# A nanobody against an antibiotic acetyltransferase from Nibribacter ruber

The surface this nanobody covers on the antibiotic acetyltransferase from *Nibribacter ruber* combines strands bearing aliphatic side chains and lysines, several adjoining loops, and a helical region rich in aromatic residues. All structures here are computed, and whether a change strengthens or weakens binding is a prediction that no experiment has checked.

Target sequence: MAGEDPDIFSKGDIVIGNDVWIGAHSIVLSGVTIGNGAIIGANSVVTKDLPPYSIAVGTPAKVIKYRFEPEIIEKLQQIQWWNWDKDKFNKNRQLFQGKLTTDKLDTLV

Starting nanobody: QVQLQESGGGLVQAGGSLRLSCAASGTISRDSIMGWYRQAPGKEREFVAAIVWDGSAEYADSVKGRFTISRDNAKNTVYLQMNSLKPEDTAVYYCAVLNIFREDHRMTEYWGQGTQVTVSS

This is the structural model for those sequences.
């Protein structure tokens, strides 16, 4: 039930996930979903959905790199750190320091 | 604070080459994206090329095969090798850096002052 969409597919909507950065002078076309953690470079035109944790640049924007390896991205999507309260965030600050690894993700408190 | 300084612009005849450099002073994130953008008179600034920290790059269709972006992470410098230049490449060229700071969930964007490239027939 929580997976039921809020009907974002109405063709004029833009859906932007959590922890997304959109560079200066970029354009996001209607009907596009930008996944959690995605980064859009400056002066880009986003014409298609962007996967979570992708980095996209250009006109049209193309995914040039992912921020993390696939297994790391999958785990980040599961833990949804953007929903953490301050206490949980502070207890797990090491997640955001240095290289992100599966070991860090497996030791969250 | 990051400051960016472009150099290498100038006047060149069609078919010629130029190499632009952009040196960054200050702290550049391990997860940075460096890019080149251009603005011709009376037009909007447009994407030319971008390169991520591992050397992966993307280009505007209008420059593919003629321009090559590269970076020297030890010198915090990004380059644009421009070959087979055409009059429509005439513009002010800007470099930019996007720093991605995971520790603060913060991203910062810095722009250079620009360097003029003029391609004559």
């Amino acid at each position: 039930m929580a997976g039921e969409d809020p009907d974002i597919f109405s063709k004029g909507d833009i859906v932007i996930g959590n922890d997304v950065w959109i560079g200066a002078h970029s354009i996001v076309l209607s009907g596009v979903t930008i996944g959690n953690g995605a980064i859009i470079g400056a002066n880009s035109v986003v014409t298609k959905d962007l996967p979570p944790y992708s980095i996209a640049v250009g006109t049209p924007a193309k995914v040039i790199k992912y921020r993390f390896e696939p297994e790391i991205i999958e785990k980040l999507q599961q833990i949804q750190w953007w929903n953490w309260d301050k206490d949980k965030f502070n207890k797990n600050r090491q997640l955001f320091q240095g290289k992100l690894t599966t070991d860090k993700l497996d030791t969250l408190v | 604070q990051v400051q960016l300084q472009e150099s290498g612009g100038g006047l060149v005849q069609a078919g010629g080459s130029l190499r632009l450099s952009c040196a960054a002073s200050g702290t550049i994130s391990r997860d940075s994206i460096m890019g080149w953008y251009r603005q011709a008179p009376g037009k909007e600034r447009e994407f030319v090329a971008a390169i991520v920290w591992d050397g992966s790059a993307e280009y505007a269709d209008s420059v593919k095969g003629r321009f090559t972006i590269s970076r020297d992470n030890a010198k915090n410098t990004v380059y644009l090798q421009m070959n087979s230049l055409k009059p429509e490449d005439t513009a002010v060229y800007y470099c930019a850096v996007l720093n991605i700071f995971r520790e603060d969930h913060r991203m910062t964007e810095y722009w250079g002052q620009g360097t003029q490239v003029t391609v004559s027939s």

Residues are numbered sequentially along each chain, without an antibody numbering scheme. At the outset, the binder's CDR1 and CDR2 face target I55, V57, K62, I64 and K65, its framework meets target A42 and N43, and its CDR3 reaches from target W21 to W81 and F96. Every substitution is in the binder, and each variant is built on and compared with the current lead, initially the starting nanobody.

## 1. D54E

In CDR2, D54 rests against target K65 and forms a salt bridge with it. Lengthening it to glutamate is predicted to be harmful. The bridge survives and binder R30 and D31 also engage K65, but binder W53 leaves target I55 and K65, and binder E58 loses its salt bridge to target K62. The extra methylene probably preserves the charge pair at the cost of displacing the loop.

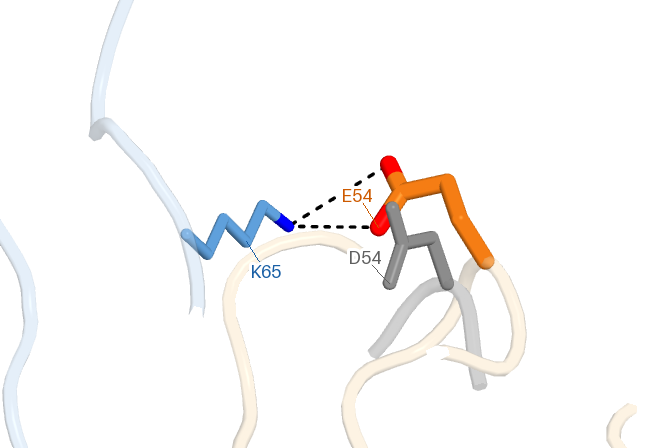
D54E beside target K65, with the old side chain gray, the new one orange and target residues blue. Dashes in these pictures mark polar contacts in a single prediction; the text follows the consensus of the predictions, so the two can differ.

## 2. A50L/E103K

A50 in CDR2 touches target V57, while E103 in CDR3 lies against target F96 and Q97. Together the substitutions are predicted to be harmful. L50 meets target I64 instead, a contact binder V52 loses, and K103 moves to target F89. Leucine may crowd its neighbors, though its effect cannot be separated from the charge reversal.

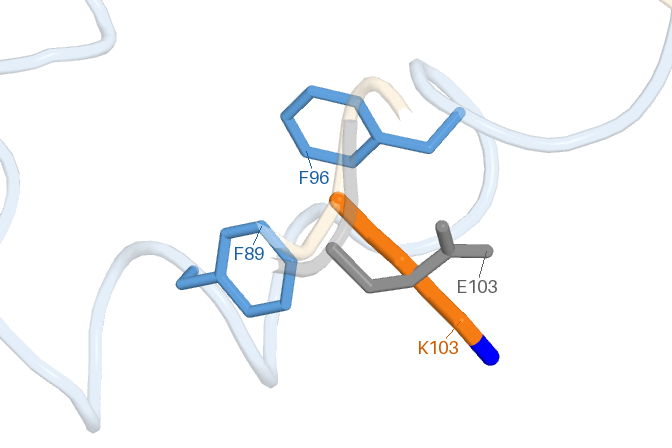
E103K with target F89 and F96, the old binder laid onto the new pose.

## 3. V52F

V52 in CDR2 nestles against target I64 and K65. The prediction for phenylalanine here is harmful. The ring keeps both partners and adds target I55, but binder A50 and F47 lose target V57 and G58, respectively. Its bulk may prop the neighboring surfaces apart.

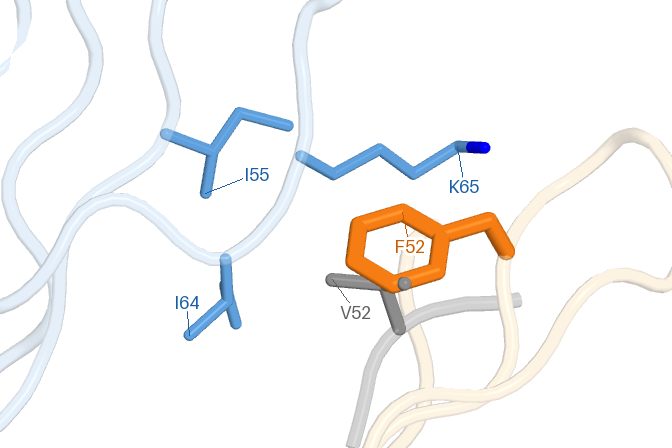
V52F among target I55, I64 and K65.

## 4. V52L/L98I

This variant changes V52, beside target I64 and K65, along with CDR3 residue L98, which leans on target W21. The pair is predicted to be very harmful. No reliable bound arrangement emerges, so contacts cannot explain the result. Both substitutions preserve hydrophobicity, suggesting that shape matters at one or both sites.

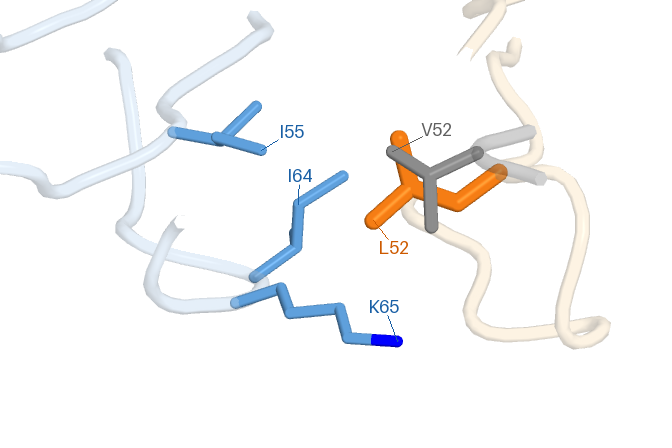
V52L with target I55, I64 and K65.

## 5. R102N

R102 in CDR3 contacts target F68 and hydrogen-bonds to the backbone of target G98. Asparagine is predicted to be helpful, and this variant becomes the current lead. N102 retains F68 and hydrogen-bonds to target R67, while binder E103 lets go of target Q97. A neutral amide plausibly suits the neighborhood of R67 better than another positive charge.

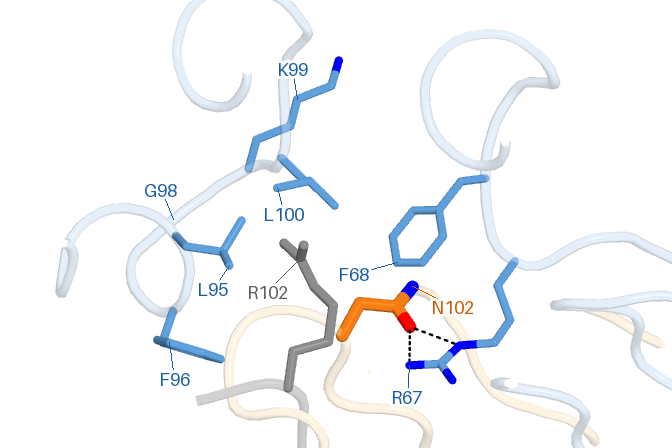
R102N near target R67, F68, F96 and G98.

## 6. D54F

An aromatic ring replaces D54, the salt-bridge partner of target K65. This is predicted to be strongly harmful. F54 finds no lasting partner, binder W53 loses target I55, and binder R45 loses hydrogen bonds to target H25 and N43, although binder D31 now pairs with K65. Taken with D54E, this suggests that the site needs both negative charge and short reach.

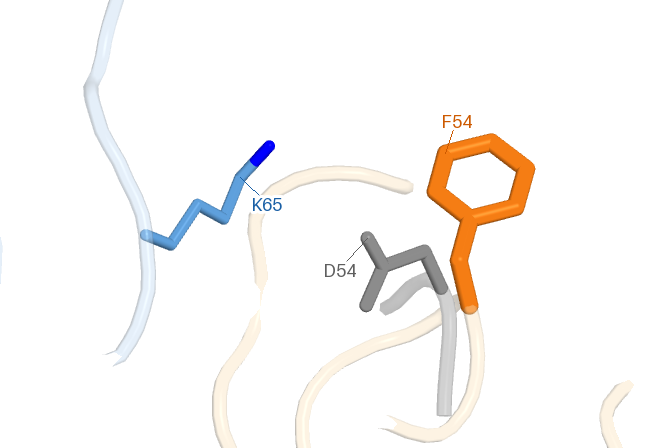
D54F beside target K65.

## 7. I33L/E103I

I33 in CDR1 touches target I55, and E103 in the current lead lies against target G98. The combination is predicted to be helpful, and both substitutions are carried forward. L33 shifts to target V57, while I103 settles among target F68, L76, W81, L95 and F96. Binder F101 gains a backbone hydrogen bond to target R67, and N102 one to the backbone of target G98. Filling a hydrophobic pocket that suits glutamate poorly is a likely explanation, but neither substitution is tested alone.

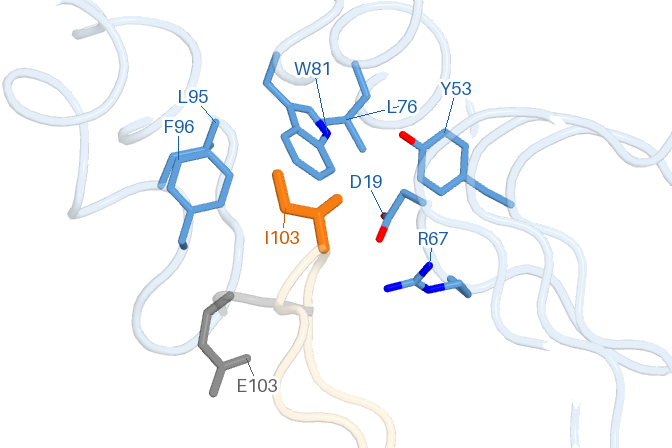
E103I near target L76, W81, L95 and F96, the old binder laid onto the new pose.

## 8. N102P/I103E

N102 now hydrogen-bonds to target R67 and G98 and touches target K99 and L100, while I103 occupies the hydrophobic pocket. Changing both is predicted to be severely harmful. P102 only grazes R67, E103 keeps just target F96, and binder F101 loses its bond to R67. Proline restricts the backbone and cannot donate a hydrogen bond, and glutamate is costly to bury, so either could be responsible.

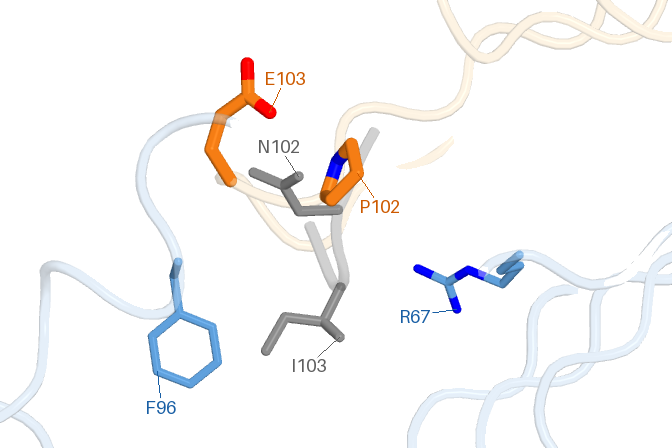
N102P/I103E with target R67 and F96, the old binder laid onto the new pose.

## 9. L98F/R106N

Within CDR3, L98 rests on target W21, whereas R106 has no persistent partner. This pairing is predicted to be harmful. F98 trades W21 for target A42, N106 remains unengaged, and the bond between binder F101 and target R67 disappears. The larger ring may shift CDR3, though an indirect effect of R106N remains possible.

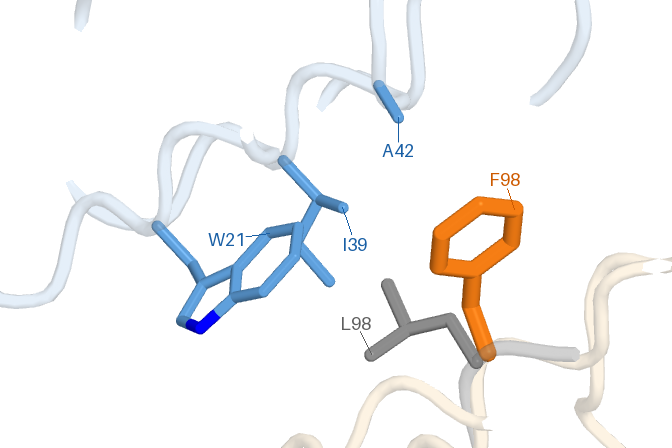
L98F with target W21, I39 and A42.

## 10. S56T

S56 in CDR2 just brushes target I64. Threonine is predicted to be harmless, with no clear gain, and is not kept. T56 makes fuller contact with I64, but an added methyl group at this seemingly peripheral site probably buries too little surface to matter.

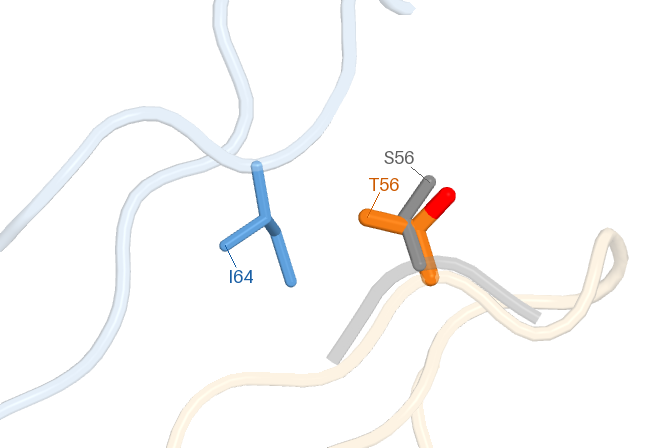
S56T beside target I64.

## 11. N102Q

Glutamine extends N102, which bonds to target R67 and G98 and lies against target K99 and L100. The predicted effect is harmless, essentially a tie, so asparagine stays. Q102 hydrogen-bonds to the backbone of L100 instead. This target loop appears to offer a neutral amide alternative partners.

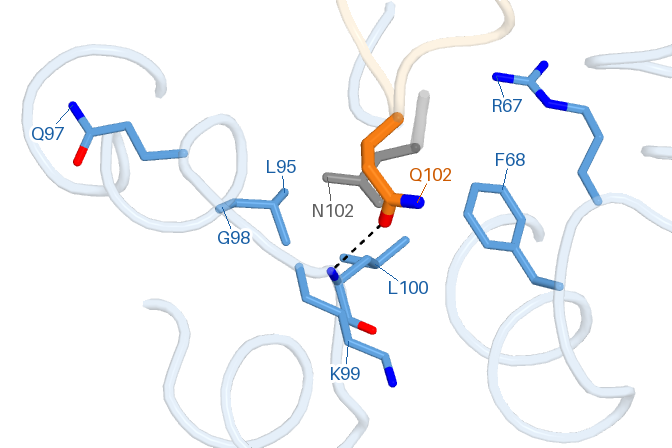
N102Q near target R67, G98, K99 and L100.

## 12. L33N/N102Y

L33 contacts target V57, and N102 bonds to target R67 and G98. Replacing them is predicted to be highly harmful. The complex has no dependable pose from which to read contacts. A polar group facing valine and a bulky ring in place of a small amide are both plausible liabilities.

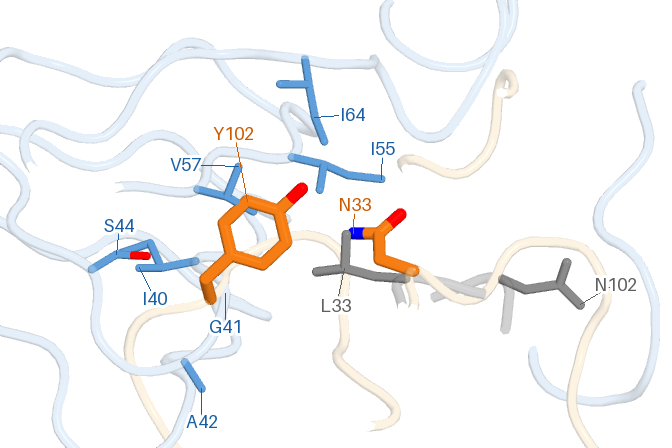
L33N/N102Y with target residues including A42, I55 and V57, the variant laid onto the earlier design's pose.

## 13. I103R/R106F

I103 sits among target F68, L76, W81, L95 and F96, while R106 makes no sustained contact. The variant is predicted to be harmful. R103 leaves the pocket for target G98, F106 finds no partner, and binder F101 loses target R67. Poor tolerance of charge in the pocket is a reasonable inference, although R106F may contribute.

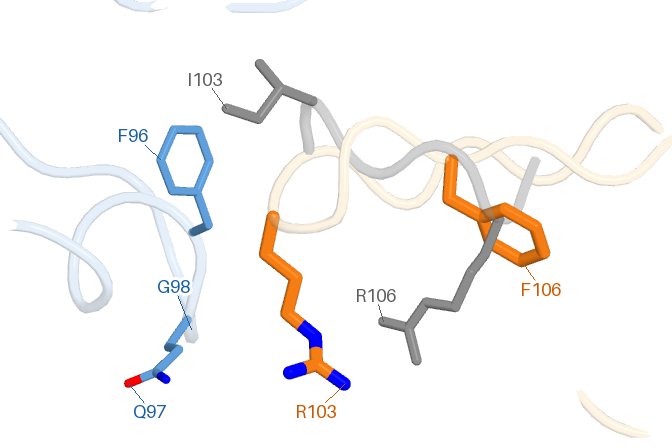
I103R/R106F with target F96, Q97 and G98, the old binder laid onto the new pose.

## 14. D104G

D104 in CDR3 has only glancing contact with target F96. Removing its side chain is predicted to be helpful, giving a new current lead. The G104 backbone hydrogen-bonds to target D19, and binder N102 gains bonds to the backbones of target L95 and F96. Glycine probably relieves repulsion from D19 and lets the loop bend closer.

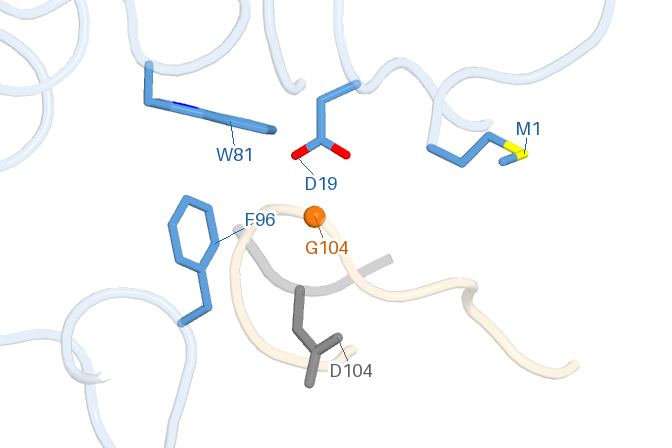
D104G near target M1, D19, W81 and F96.

## 15. L33Y/S56T

L33 lies against target V57, and S56 skims target I64. The joint change is predicted to be harmful. Y33 reaches target G41 as well as V57, and T56 meets I64, but binder I103 loses target L100. Since S56T was harmless in an earlier lead, tyrosine is the likelier cause.

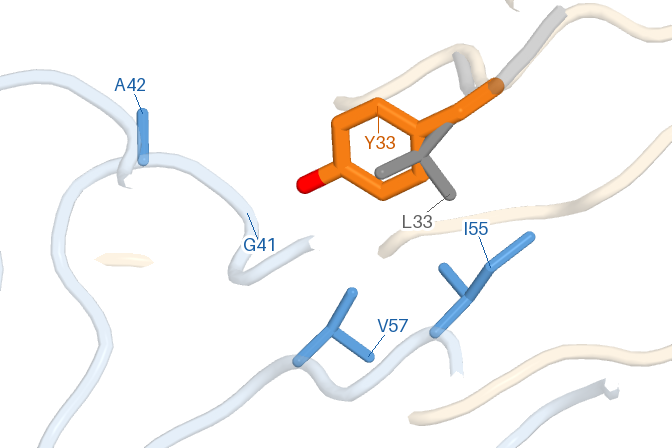
L33Y with target G41, A42, I55 and V57.

## 16. S56Y/I103W

Aromatic side chains replace S56, at the edge of target I64, and I103, whose pocket now includes target L100. The prediction is again harmful. Y56 only grazes target I64 and K65. W103 contacts target W81, F89 and F96 but gives up F68, L76, L95 and L100. Tryptophan may be too large to seat as isoleucine does, though S56Y could share the blame.

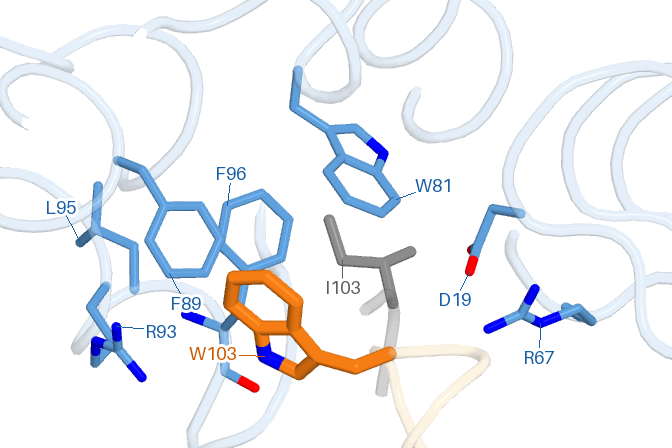
I103W near target W81, F89, L95 and F96.

## 17. L33Y

Here L33, the partner of target V57, changes alone. Tyrosine is predicted to be harmful by itself, which supports the reading of variant 15. Y33 again contacts target G41 and V57, and binder M107 gains a backbone hydrogen bond to target W21, yet binder I103 again loses target L100. The ring may nudge CDR3 away from its best fit.

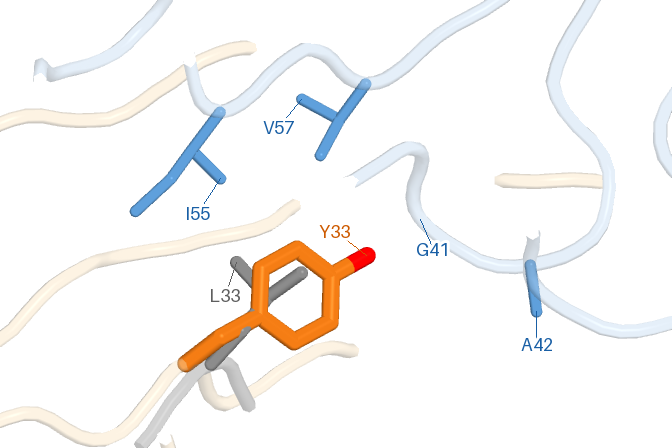
L33Y alone, with target G41, A42, I55 and V57.

## The resulting design

The best design overall is variant 14, carrying I33L/R102N/E103I/D104G. It is predicted to bind far better than the starting nanobody, and its interface is modelled with confidence.

Final nanobody: QVQLQESGGGLVQAGGSLRLSCAASGTISRDSLMGWYRQAPGKEREFVAAIVWDGSAEYADSVKGRFTISRDNAKNTVYLQMNSLKPEDTAVYYCAVLNIFNIGHRMTEYWGQGTQVTVSS

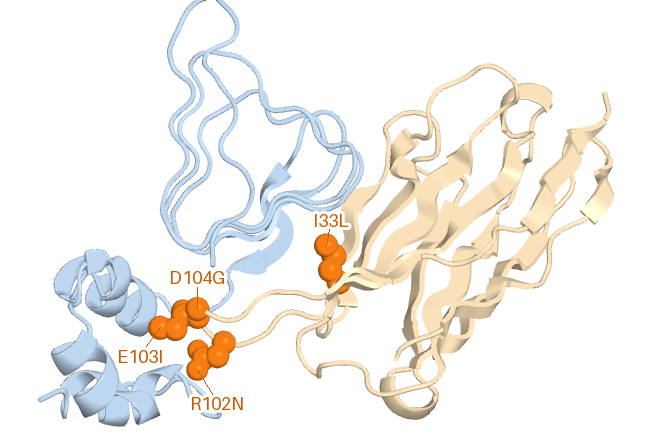
The whole final complex, with the target pale blue, the binder pale orange and side chains that differ from the start as orange spheres.

## What this target wants from a binder

In CDR3, the predictions favor a neutral amide at 102 to bond with the target's backbone, isoleucine at 103 for the pocket lined by target F68, L76, W81, L95, F96 and L100, and glycine at 104 beside target D19. Variants with a charge or tryptophan at 103, or proline or tyrosine at 102, fare worse, though each includes a second substitution.

Elsewhere the predictions favor modest nonpolar side chains: binder L33 and A50 against target V57, binder V52 against target I64, and binder L98 against target W21. A short acid at binder position 54 suits target K65, while position 56 accepts serine or threonine. Framework residues Y37, R45, F47 and W111, never varied, complete the modelled interface around target H25, A42, N43 and G58.

The main thing to avoid is added bulk at binder positions 33, 52 and 54, where a larger side chain can gain local contacts or keep a salt bridge and still lower predicted binding.